User: The target is a bacterial CGGC domain-containing protein: MIKKKYIIVIQCHIVKEYCSGFLCEHTFNKRVDCFSCYDSNNNLRFLSITCGGCCGRSTLRKLQDFISQAEAREKIIKNEIVVHLSSCVSFESFHGPECPHKEYISKIITEKAGLDLVYGSRLSPITEARRKKNIYKTR

The starting design is a 63-residue minibinder: GKEERAQALKAFLTHQFMEQSFRQFGDKFDSLDAMGRSPEYQEARREFERFLERALKEFLANN

Predicted structure:
Amino acid sequence: MIKKKYIIVIQCHIVKEYCSGFLCEHTFNKRVDCFSCYDSNNNLRFLSITCGGCCGRSTLRKLQDFISQAEAREKIIKNEIVVHLSSCVSFESFHGPECPHKEYISKIITEKAGLDLVYGSRLSPITEARRKKNIYKTR
Amino acid sequence: GKEERAQALKAFLTHQFMEQSFRQFGDKFDSLDAMGRSPEYQEARREFERFLERALKEFLANN
């Protein structure tokens, strides 16, 4: 497996008007929830962006900008980057249904930007308990 | 195609629900977690889901 140098978390544009995004970064720094597969590597970096709110078209521009600058300035290549679609995009939760553009954004990430994709970020214990009871859709 | 237009309608209505519900409830609670746990928001969400199901069925039946 190629060692990752950068994690990009894509967060829901609508949710981010009311959410600081702190828990996505906090759970990454603790290597818990959907970030538990990463070692406590001080060289692994975190960047959050929103989907842009327009069915995901802005997502591609943002990812292409990141890829171009990361390659030019730090020689980071695509297989050293992984994208997490945050839990607010990927899963049904207390904040609302899963994003209706999830499938389209996933294709943008994997097919057009050419990056590895993981669903999820912070996992609320209450939301996970309700998923186990089939109250919310699982990932 | 008809299925593509149905998916566009679903996305449009879902997006409107999220914006409207956050505007309606977002300032009434100290956090999004508190809003999400509230009976008021959960009932609004269930009502939207029933409305969406009916709207999509009607769209597909008429197109």

What is the site like?

Model: It combines the target's helical residues, including I14, V15, Y18, I126 and R130, with loops carrying C19, E92 to P97, P100, H101, R122 and Y136. Every structure and outcome here is computed, not measured.

User: The first step is G26I, in the binder's first helix. Is it favourable for binding?

Model: The starting design has no reliable placement on the target, so G26 has no contacts to compare. The edit is predicted to be favourable, and it is kept. I26 rests against target Y18, probably giving that ring a nonpolar partner that glycine cannot supply. Replacing glycine may also steady the helix.

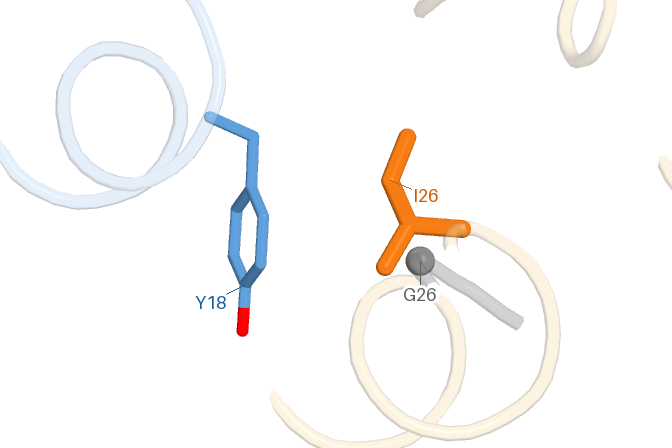
G26I beside target Y18, with the old side chain gray, the new one orange and target residues blue. Throughout, dashed lines are the polar contacts of just the one model drawn; the text goes by what most predictions agree on, which may be fewer bonds.

User: Next is L32P+R45Y. In helix 2, L32 touches target Y18, C19 and H95. In helix 3, R45 forms a salt bridge with target E92, hydrogen-bonds to Y136 and the S93 and F94 backbone, and lies against G96 and Y136. Should this pair go into affinity maturation?

Model: No; it is predicted to undermine binding severely, and the binder can no longer be placed reliably. Proline may distort helix 2 while tyrosine gives up the salt bridge, but their effects cannot be separated.

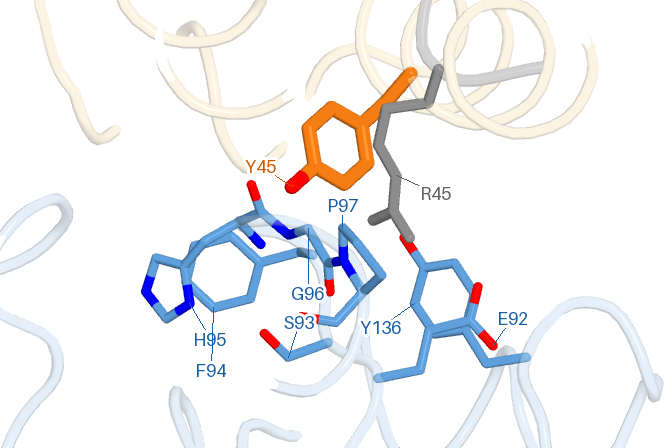
R45Y laid onto the earlier design's pose, with target E92 to P97 and Y136.

User: E19 in helix 1 touches target I14, and R37 in helix 2 touches target I126. Where does E19R+R37E land relative to the best design so far?

Model: Above it in the predictions, so both edits stay. Both contacts persist, R19 adds a hydrogen bond to target H13, and E37 gains a backbone hydrogen bond with target R130, although binder M18 leaves target G96. Removing a positive charge near R130 plausibly helps.

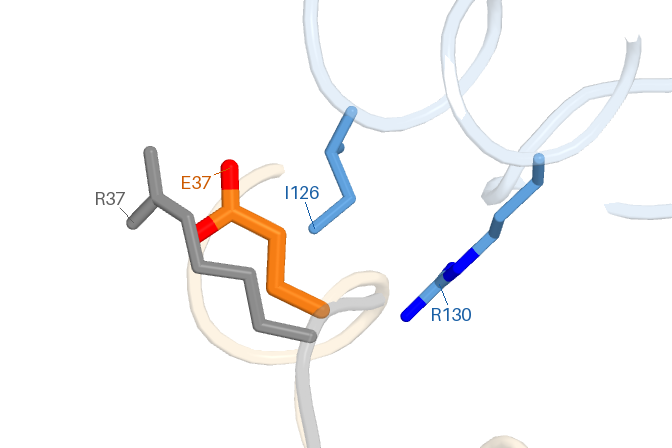
R37E with target I126 and R130.

User: In helix 2, L32 now touches only target H95, and A34 has no lasting contact. Would binding be better or worse after L32I+A34E?

Model: Neither; it is expected to be similar, and the pair is not adopted. I32 trades target H95 for C19, perhaps an even exchange, while E34 finds no steady partner.

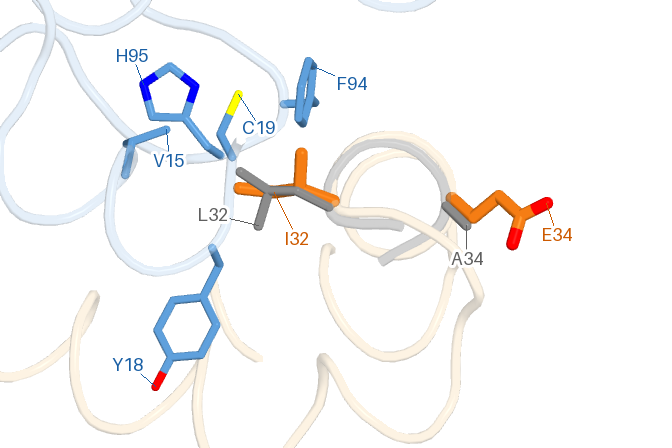
L32I+A34E with target V15, Y18, C19, F94 and H95.

User: In helix 1, F22 lies against target I14, V15 and Y18, and R23 grazes Y18. Binder L32 still meets target H95. Is F22M+R23K+L32Y favourable?

Model: No, it is predicted to be unfavourable and is dropped. M22 keeps only target Y18, which K23 also brushes. Y32 reaches target V15, C19 and H95, and binder A11 gains target H101. Those additions may not make up for losing the phenylalanine ring.

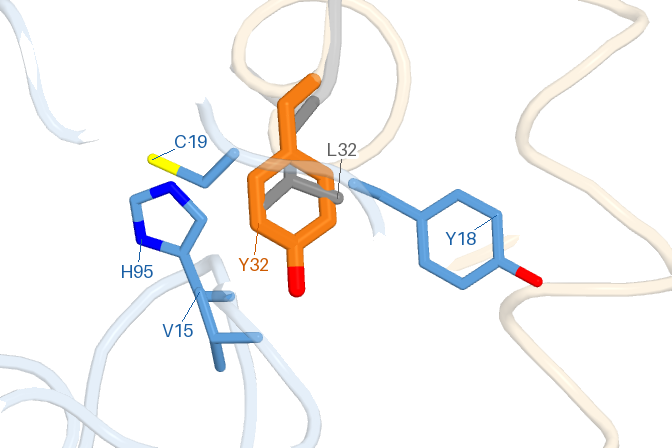
L32Y with target V15, Y18, C19 and H95.

User: Should F22M+D33M be carried forward? F22 covers the same patch, while D33 in helix 2 touches target F94 and forms a salt bridge with target R122.

Model: No; modelled binding falls sharply, with no dependable pose. Losing both an aromatic contact and a charge pair could loosen two helices' hold at once.

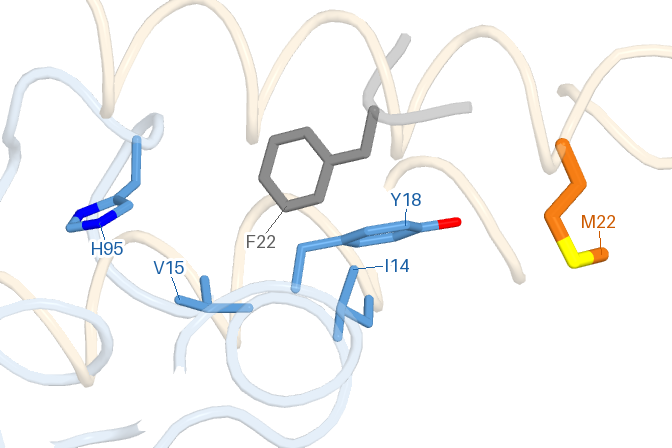
F22M laid onto the earlier design's pose, with target I14, V15, Y18 and H95.

User: Binder F22 and I26 share target Y18, with F22 also covering I14 and V15. Where does F22I+I26K land?

Model: Far below the best design so far, by prediction, so it is discarded. Its placement is too uncertain to assign contacts. A smaller side chain at 22 and a charged one at 26 probably suit this nonpolar patch poorly.

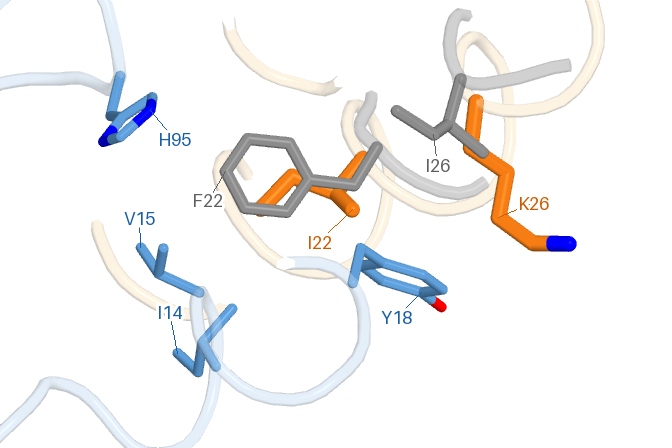
F22I+I26K with target I14, V15, Y18 and H95.

User: M18 in helix 1 touches target I14, and binder L32 touches target H95. Would binding be better or worse after M18W+L32M?

Model: Much worse, according to the prediction, and neither edit stays. No trustworthy pose emerges. Tryptophan may be too bulky beside target I14, though the flexible methionine at 32 could also contribute.

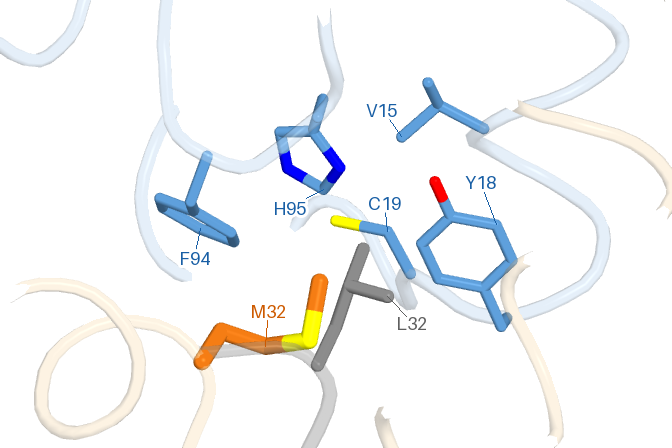
L32M with target V15, Y18, C19, F94 and H95.

User: Binder I26 rests on target Y18, and G36 in helix 2 makes a backbone hydrogen bond with target R130. Is I26M+G36A a favourable step?

Model: No, it is computed to be unfavourable and is set aside. M26 still meets target Y18, A36 touches target F94, and binder A11 gains target H101. However, binder positions 36, 37 and 42 all lose target R130. The added methyl group may prevent the close approach that glycine allows.

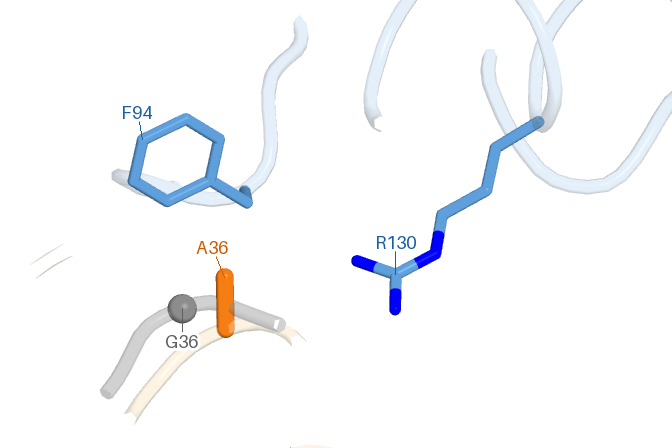
G36A with target F94 and R130.

User: Q7 in helix 1 hydrogen-bonds to the backbone of target P100, L32 touches target H95, and E49 in helix 3 sits near target E92. Should Q7L+L32I+E49K go into affinity maturation?

Model: Yes; it is predicted to boost binding, and all three are kept. L7 lies against target P100, I32 meets target C19 and H95, and K49 forms a salt bridge with target E92. Binder A11 also picks up target H101. Turning charge repulsion into attraction is a likely contributor, though this step does not isolate it.

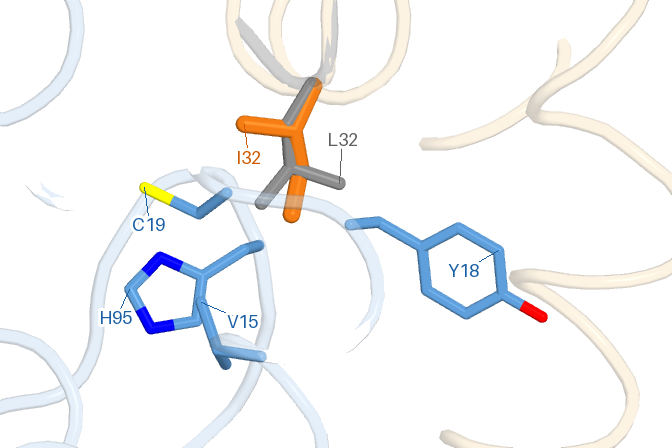
L32I with target V15, Y18, C19 and H95.

User: In helix 1, A11 now touches target P100 and H101, while F22 covers target I14, V15 and Y18. Where does A11R+F22L land?

Model: Far below the best design so far in the modelling, so it is rejected. The binder has no convincing placement. Arginine may crowd a spot that fits alanine, and leucine lacks phenylalanine's broad, flat face.

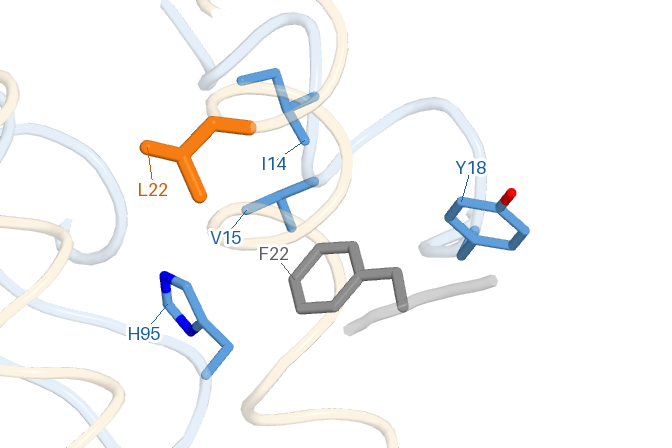
F22L laid onto the earlier design's pose, with target I14, V15, Y18 and H95.

User: T14 in helix 1 touches target P97 and P100. Binder R45 pairs with target E92, bonds to the S93 and F94 backbone, and touches G96. Is binding better or worse after T14V+R45F?

Model: Better, as predicted binding goes, and both carry forward. V14 keeps the same prolines, while F45 lies against target E92, G96, P97 and Y136. Nonpolar packing on this loop apparently outweighs arginine's lost polar bonds, perhaps because binder K49 already pairs with E92. The similar R45Y came without K49 and alongside a helix proline, so it says little about rings here.

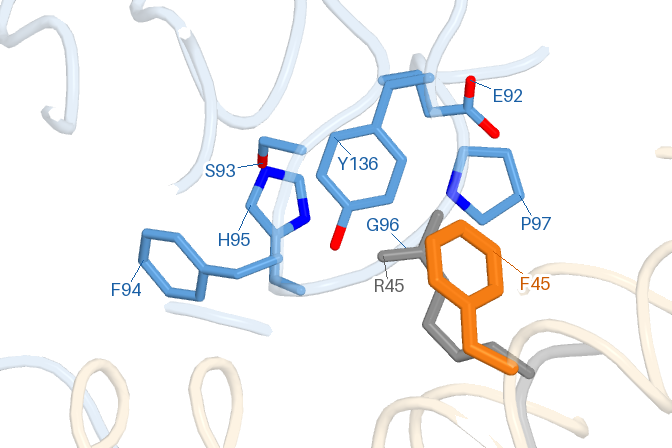
R45F with target E92 to P97 and Y136.

User: F25 in helix 1, D30 in a binder loop and A44 in helix 3 have no lasting target contacts. Is F25N+D30P+A44L favourable?

Model: Yes, it is predicted to be favourable, and all three stay. None of the new residues has a steady target partner either, so contacts do not explain the gain. An effect on the binder's own fold, such as a stiffer loop, is possible.

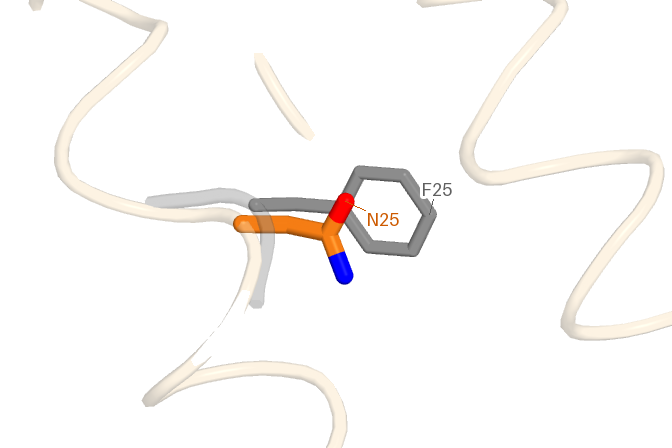
F25N, with no target residue near enough to be drawn.

User: Binder I32 now touches only target C19, while E37 meets target I126 and has a backbone hydrogen bond with R130. Should I32Y+E37K be taken forward?

Model: No; it is expected to weaken binding greatly, and no reliable pose remains. Lysine puts positive charge back near target R130, and tyrosine may be awkwardly large, although an earlier variant holds a pose with it.

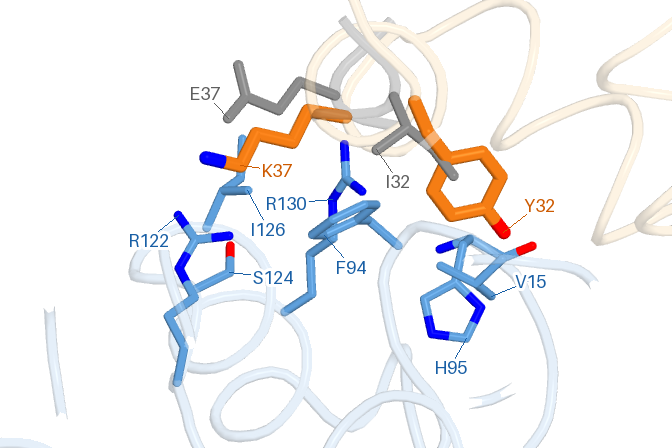
I32Y+E37K laid onto the earlier design's pose, with target residues including H95, I126 and R130.

User: Along helix 1, L7 touches target P100, H15 touches target I14, and F22 covers target I14, V15, Y18 and now H95. Where does L7I+H15F+F22I land?

Model: Its predicted standing is far below the best design so far, which stays unchanged. F15 reaches target I14, P100 and H101, and binder K10 is no longer near the like-charged target K137. But I7 only grazes target P100, and I22 retains just target Y18. The lost packing probably outweighs those gains.

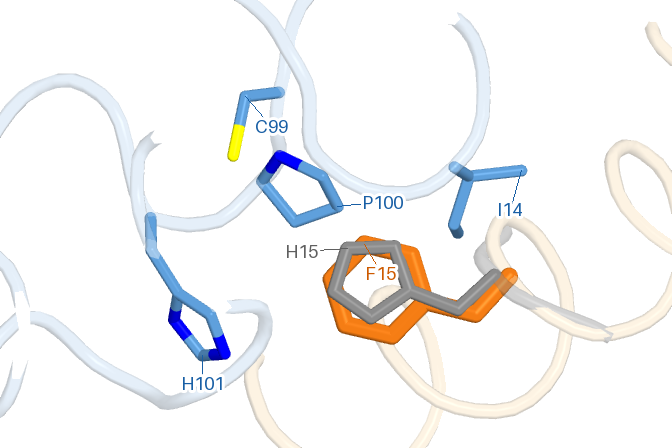
H15F with target I14, C99, P100 and H101.

User: Binder A11 sits against target P100 and H101, and H15 against target I14. Would binding be better or worse after A11Q+H15D?

Model: Far worse in the prediction, so neither is kept. Those contacts persist, and Q11 even adds a hydrogen bond to target H101, so contacts do not account for the drop. Placing aspartate's charge against the nonpolar I14 may be costly.

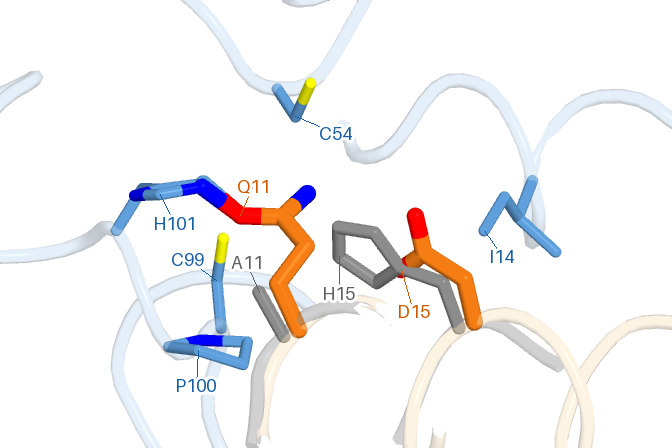
A11Q+H15D with target I14, C54, C99, P100 and H101.

User: Which design is best overall?

Model: It carries Q7L+T14V+E19R+F25N+G26I+D30P+L32I+R37E+A44L+R45F+E49K. It is predicted to be far better than the start, with a confidently modelled interface. Its sequence is: GKEERALALKAFLVHQFMRQSFRQNIDKFPSIDAMGESPEYQELFREFKRFLERALKEFLANN

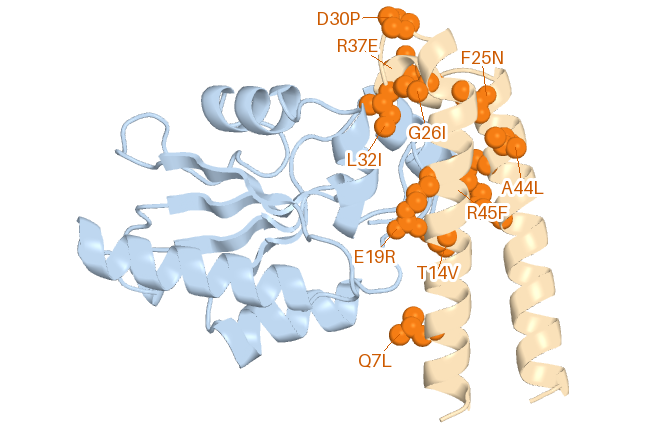
The whole final complex, with the target pale blue, the binder pale orange and side chains that differ from the start as orange spheres.

User: What does this target want from a binder?

Model: The predictions favour nonpolar packing along helix 1: phenylalanine at 22 and isoleucine at 26 around target Y18, and leucine at 7, alanine at 11 and valine at 14 along the target's P97 to H101 loop. Binder H15, M18 and R19 surround target I14.

In helix 2, they favour isoleucine or leucine at 32, aspartate at 33 for target R122, and glycine at 36 with glutamate at 37 near target R130. In helix 3, they favour phenylalanine at 45 against target P97 and Y136, and lysine at 49 for target E92. The unedited Y41 and Q42 meet target H95 and R130, respectively.

They disfavour variants that replace binder F22, enlarge A11 or G36, or include P32, W18, M33 or K37. Each of those edits comes with others, so these are cautions drawn from combinations rather than verdicts on single residues.